A phenylalanine sits on one of the target's helices, with a tryptophan a turn away, offering a binder two aromatic rings amid polar and charged neighbors. The target is a bacterial rhodanese domain-containing protein, and the binder is a helical minibinder of 73 residues. The structures here are all modeled, so read every effect on binding as a prediction, not a measurement.

The target: MIAKAKAAIKTVSAADVKAAIDNKEKAVILDVRDAGEYSAGHLPGAVNVSRGTLEFNIWSKVADQNAKIYVYCKTAGRSALATKTLNDLGYKNAVLMDAQFEDWIKANYPVER

The starting binder: GEREEENREGMIRLTRESLKNGKTKDDMVEFMDKESDELREEFKEDDEDYKFRLKMAKRFRKEVPKILKELNQ

A model of the two together, with the target as the first chain:
Amino acid sequence: MIAKAKAAIKTVSAADVKAAIDNKEKAVILDVRDAGEYSAGHLPGAVNVSRGTLEFNIWSKVADQNAKIYVYCKTAGRSALATKTLNDLGYKNAVLMDAQFEDWIKANYPVER
Amino acid sequence: GEREEENREGMIRLTRESLKNGKTKDDMVEFMDKESDELREEFKEDDEDYKFRLKMAKRFRKEVPKILKELNQ
């Protein structure tokens, strides 16, 4: 399931997303973890739509289907499936940050609360 | 409540986009069921999101015929 989804989607590294943030790239950073995880700490500027509500709630959070979206979760497995779902819903510029949230922390990258 | 209204608006948008892509009512229900089955394998650690997804899938099945009438389909 996860490996098959990764083969069907575009992926980037945590360093790529960090560079995008530093360069102020026009993009949405999408956290598909639950609200408690998001509140405890998330990537700078990230918006939260839990994976369980994604198909119903993404439209109000990211109305522009052409938006560049960097998708992440805790371990990258669930965000890979989320990214595939987003592509299927017409968000063709959604890409997976193929890294664990813990890797972001270990790299001393900034975290928002 | 407010969450219930927001979720229904999402169902309307999902239905409208599916119609643009030539999907029938049965196609939309099948898509939701397949997506829910795929998430079942991944949500073993996060049972709350899976439970919510199942509730929403059941609700979507009831809402699609109503939404289609509202969209004059």

That phenylalanine is the target's F56, and the tryptophan is W59. At the outset, the binder's M11, M32, M56 and F60, drawn from all three of its helices, gather around F56, while its R13 and E17 lie against W59. Each round alters the baseline, meaning the best design so far.

Round 1 pairs L14G in the binder's first helix with L39Y in its second, and the result is predicted to bind more weakly. L14 had grazed the target's E55, F56, W59 and L89, while L39 rested on its R51. The variant has no reliable modeled pose, so its contacts can't be read. Glycine may loosen the helix, or tyrosine may crowd the interface. Neither is kept.

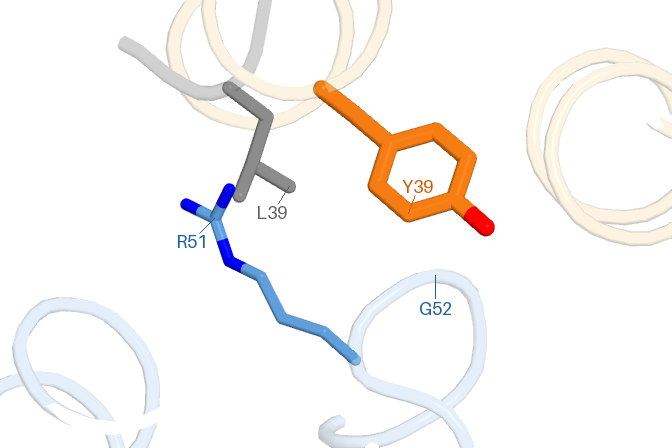
L39Y near the target's R51 and G52, with the old side chain in gray, the new one in orange and target residues in blue. The close-ups each come from a single predicted structure, whose polar contacts are dashed; the discussion ignores those that don't recur across predictions.

In round 2, F43Y and R53F together score far above the baseline. On the second helix, Y43 keeps the old contact with the target's R78 and also reaches R51. On the third, position 53 gives up a salt bridge to the target's E55 and lays a ring against G52 and F56. Glycine leaves backbone exposed for a flat side chain to cover, which may be worth more than the ion pair. The changes share the credit, and both carry forward.

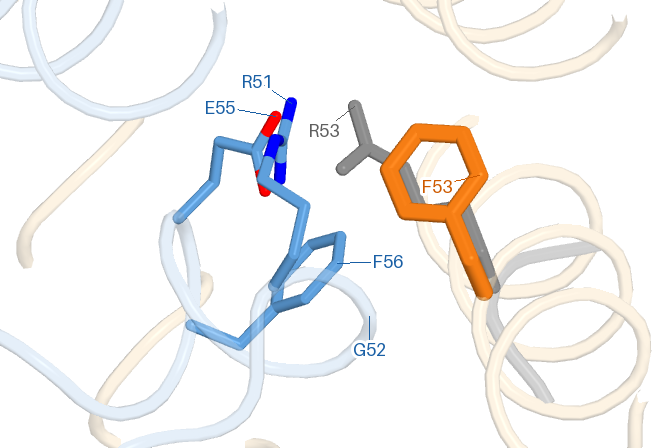
R53F with the target's R51, G52, E55 and F56.

Round 3 makes F52I in the third helix, which is predicted to improve binding. The phenylalanine leaned on the target's T53, whereas isoleucine only brushes it. Contacts alone don't explain the gain, though a smaller side chain may let its neighbors settle. I52 joins the baseline.

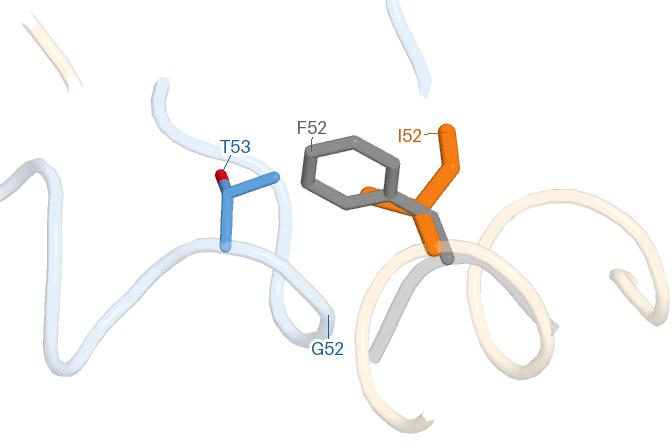
F52I beside the target's G52 and T53.

E17D, E42D and the loop change E45L make up round 4, and they come out far behind in the prediction. The binder's E17 had rested on the target's W59 and hydrogen-bonded to Q65, but the shorter D17 hardly reaches Q65. D42 stays on the target's L81 while trading G77 and R78 for M1 and I2. Position 45 has no lasting contact either way. Lost reach is a plausible cause, and all three are dropped.

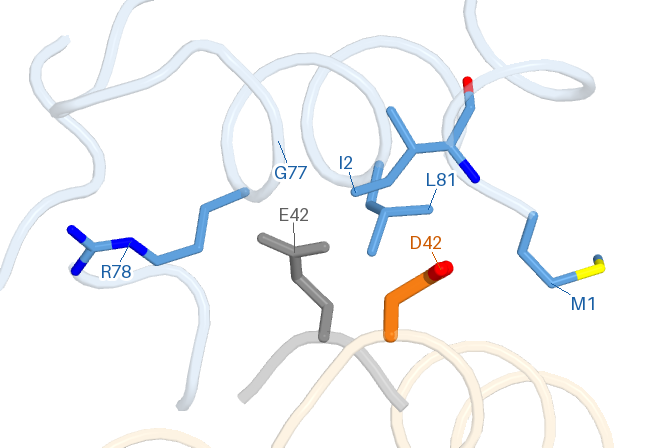
E42D among the target's M1, I2, G77, R78 and L81.

Round 5 tries R13K in the first helix and scores level with the baseline. Lysine lies against the target's W59 as arginine did, suggesting that either long, positive side chain suits the ring. R13 stays for now.

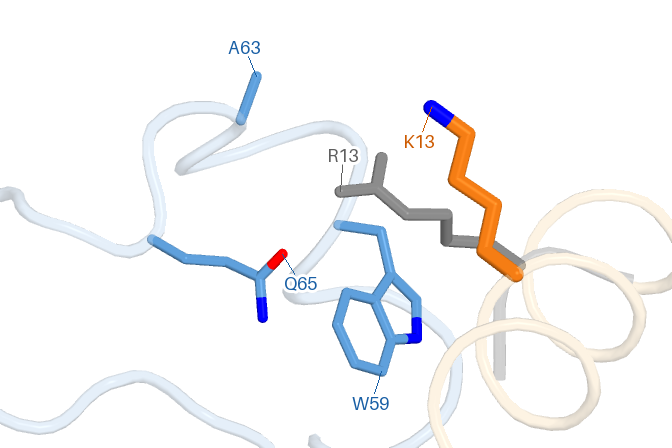
R13K with the target's W59, A63 and Q65.

The calculation disfavors round 6, which combines E17L and F53I. The binder's L17 touches the target's W59 and L89 but cannot hydrogen-bond to Q65. I53 still covers the target's G52 without reaching F56, and the binder's E42 slips off G77, R78 and L81. Any of these losses could matter, and the baseline stands.

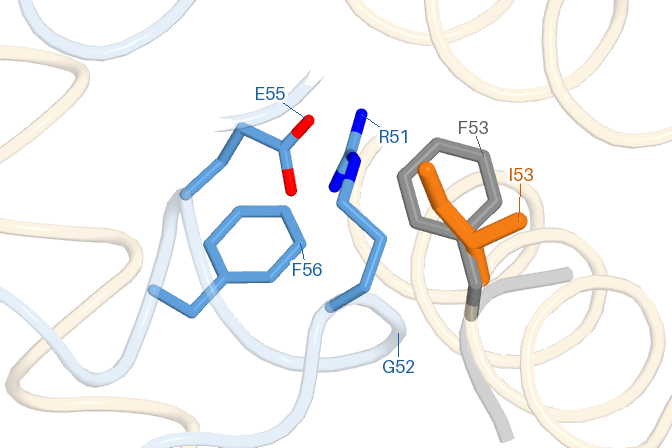
F53I facing the target's R51, G52, E55 and F56.

Round 7, with K25E and F53K, is predicted to bind far more weakly. Position 25, in the second helix, stays clear of the target. K53 forms a salt bridge with the target's E55 and a hydrogen bond to the R51 backbone, but it leaves F56. The pose shifts, and the binder's L14 and E17 come off W59. As in round 2, the version with a ring at 53 beats the one with a charge, though again a second change is involved. Both are discarded.

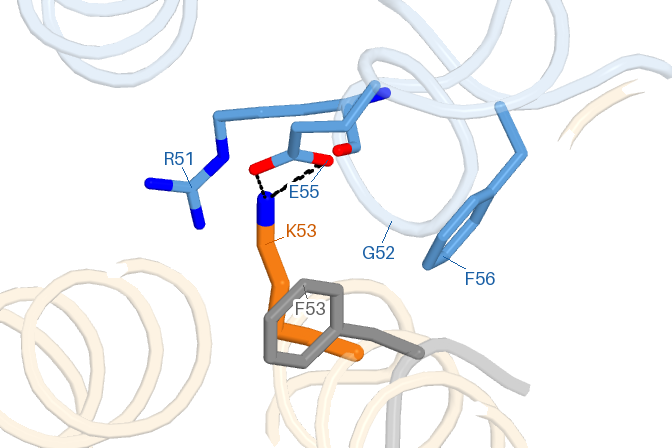
F53K next to the target's R51, G52, E55 and F56.

Round 8 brings N7D, R13K and E17N to the first helix, and the trio is favored by the calculation. D7 loses a faint touch on the target's N57, and K13 stays on W59. N17 preserves the contacts with W59 and Q65 and adds a hydrogen bond to the target's L89 backbone. An amide can donate such a bond where a carboxylate cannot, making N17 a likely but unproven contributor. All three enter the baseline.

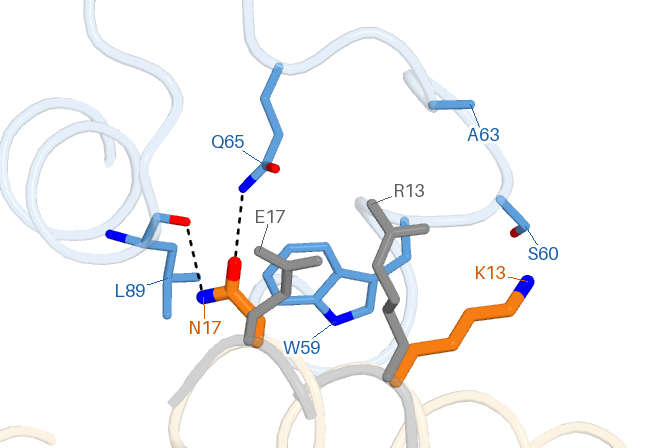
E17N and R13K with the target's W59, S60, A63, Q65 and L89.

Y50L and I52Q, both in the third helix, leave predicted binding about the same in round 9. Position 50 has no stable contact before or after. Q52 sits more fully on the target's G52 and T53, but the binder's D49 loses its hydrogen bonds to the target's S50 and G52. The effects may cancel, and neither change is adopted.

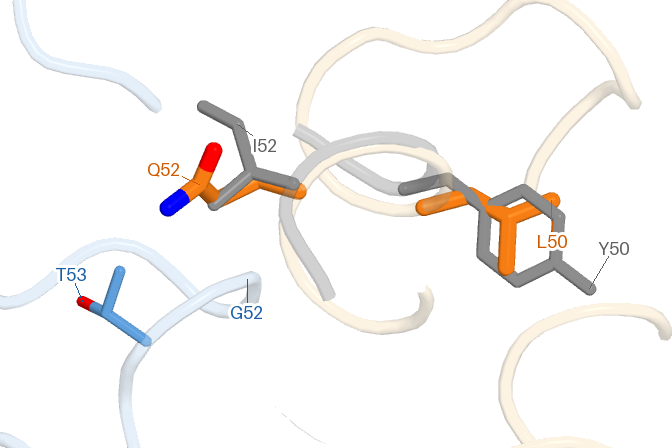
I52Q and Y50L near the target's G52 and T53.

Round 10 puts E35F in the second helix and scores far below the baseline. The glutamate sat close to the target's like-charged E55, but it also formed a salt bridge with R51 and a hydrogen bond with T85. Phenylalanine touches the same residues without making either bond, and the binder's F31 loses hold of E55 and L89. This spot appears to need a polar partner, so E35 remains.

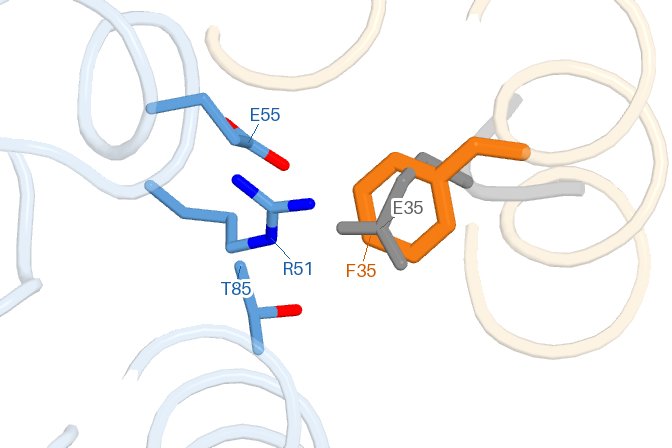
E35F among the target's R51, E55 and T85.

Round 11 is M11L, with no clear effect on predicted binding. Leucine takes over the first helix's contact with the target's F56. Elsewhere, the binder's F60 leaves that ring and its E38 pairs with the target's K84. Either hydrophobic residue seems adequate at 11, and the baseline keeps methionine.

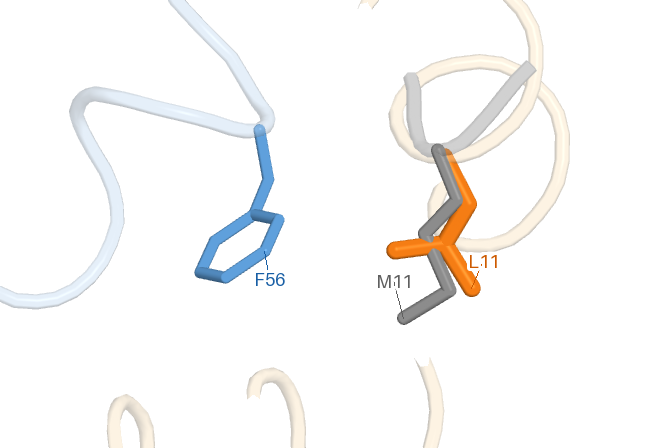
M11L against the target's F56.

M32P, in round 12, is predicted to impair binding severely. Methionine lay against the target's F56, and proline has no lasting contact at all. Proline also lacks the backbone NH that a helix relies on, so it may distort the second helix. That would fit the binder's F31 moving from the target's L89 to F56, and its N17 losing the bond to Q65. M32 is retained.

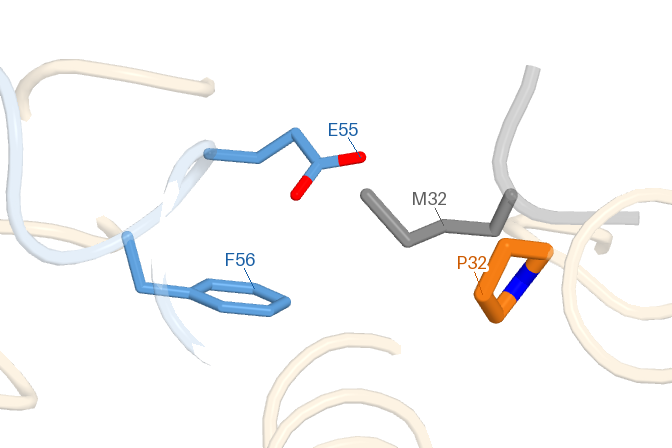
M32P near the target's E55 and F56.

Round 13 couples E42K with Y43F and comes out behind in the prediction. The binder's E42 lay against the target's R78 and L81, whereas K42 touches I2 and L81 and leaves the arginine. F43 holds on to R78 but no longer reaches R51. Both changes thin the contact with the target's arginines, and neither goes forward.

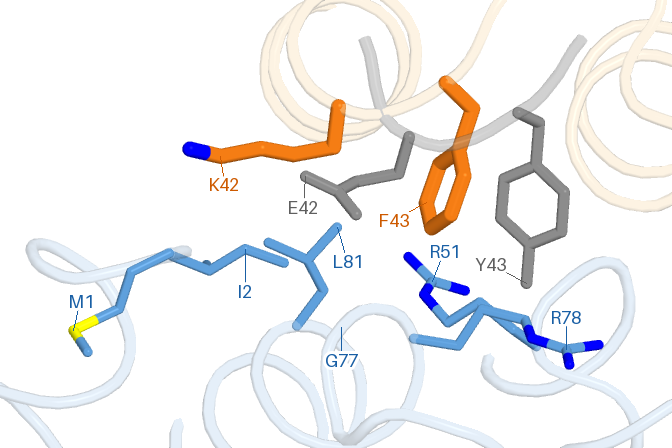
E42K and Y43F with the target's M1, I2, R51, G77, R78 and L81.

With M56V in the third helix, round 14 is predicted to bind more weakly. Valine still touches the target's F56, so no lost contact accounts for the drop. It is shorter than methionine and less comfortable in a helix, which may make for a poorer fit. The binder keeps M56.

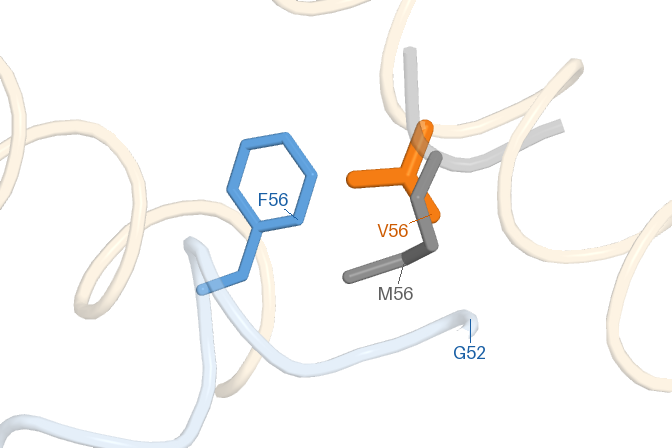
M56V beside the target's G52 and F56.

Round 15 takes E42K alone, and it scores below the baseline. Lysine keeps the target's L81 but again leaves R78, plausibly because the positive charges repel. The binder's Y43 also loses the target's R51. Since E42K is enough to cause a drop, round 13 says little about Y43F itself. E42 stays.

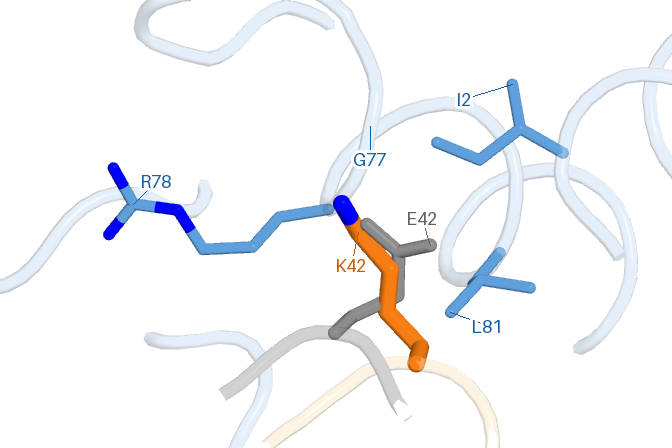
E42K with the target's I2, G77, R78 and L81.

N17L, the change in round 16, is disfavored by the calculation. Leucine still rests on the target's W59, but the hydrogen bonds to Q65 and the L89 backbone disappear. Covering the tryptophan seems to be only part of this position's job, and N17 holds its place.

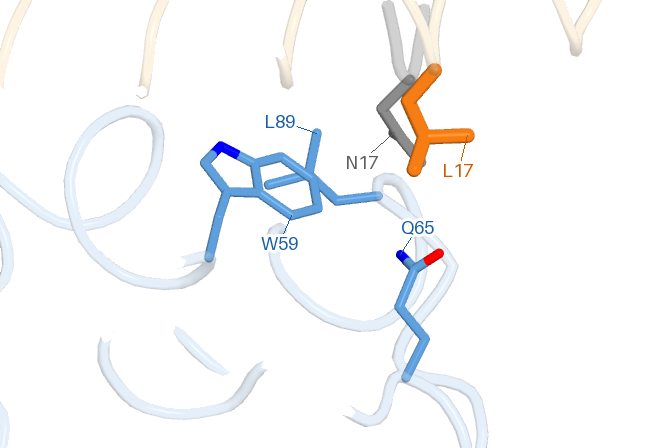
N17L with the target's W59, Q65 and L89.

Round 17 introduces E48P and D49Q at the start of the third helix, and the pair is predicted to bind more tightly. P48, like the glutamate before it, stays off the target, and proline is often well tolerated in a helix's first turn. Q49 keeps hydrogen bonds to the target's S50 and G52 backbone but loses the one to R51. Meanwhile, the binder's D47 and E38 gain salt bridges to the target's R78 and K84. The benefit may therefore be indirect, and both changes are kept.

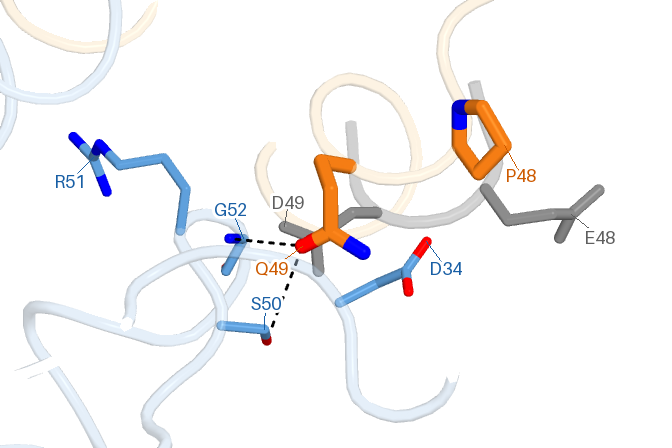
D49Q and E48P near the target's D34, S50, R51 and G52.

This is the best design of the run. It carries N7D, R13K, E17N, F43Y, E48P, D49Q, F52I and R53F, has a confidently modeled interface, and is predicted to bind far more tightly than the start.

Its sequence: GEREEEDREGMIKLTRNSLKNGKTKDDMVEFMDKESDELREEYKEDDPQYKIFLKMAKRFRKEVPKILKELNQ

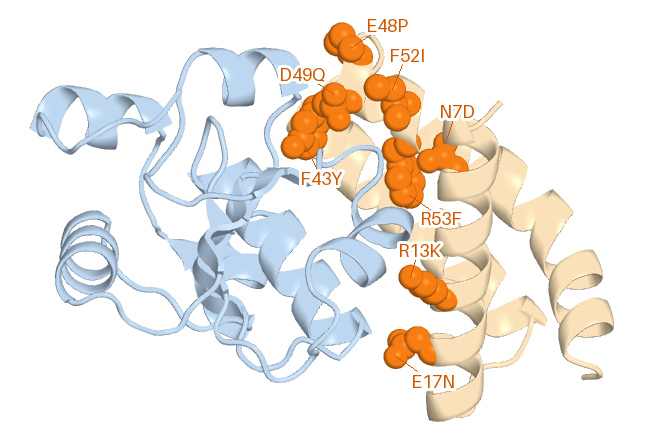
The whole final complex, with the target in pale blue, the binder in pale orange and side chains that differ from the start as orange spheres.

For this target, the predictions favor a hydrophobic enclosure around F56, built from the binder's M11, L14, M32, F53, M56 and F60. Leucine serves equally well at 11, methionine beats valine at 56, and the favored designs have a ring at 53, though that position is never changed alone. The target's W59 accepts lysine or arginine at binder position 13, alongside an asparagine at 17 that also hydrogen-bonds to Q65 and the L89 backbone.

Around the target's R51, R78 and T85, the calculation prefers polar partners, with glutamates at binder positions 35 and 42. The best design supports them with Y43 against the arginines, D47 paired with R78, and Q49 bonded to the target's S50 and G52. Near the target's T53, isoleucine is favored over phenylalanine at binder position 52.

The predictions argue against proline at 32, lysine at 42, and swapping the bonding groups at 17 or 35 for purely hydrophobic ones. They also caution against giving up contact with the target's F56 to gain a salt bridge to E55.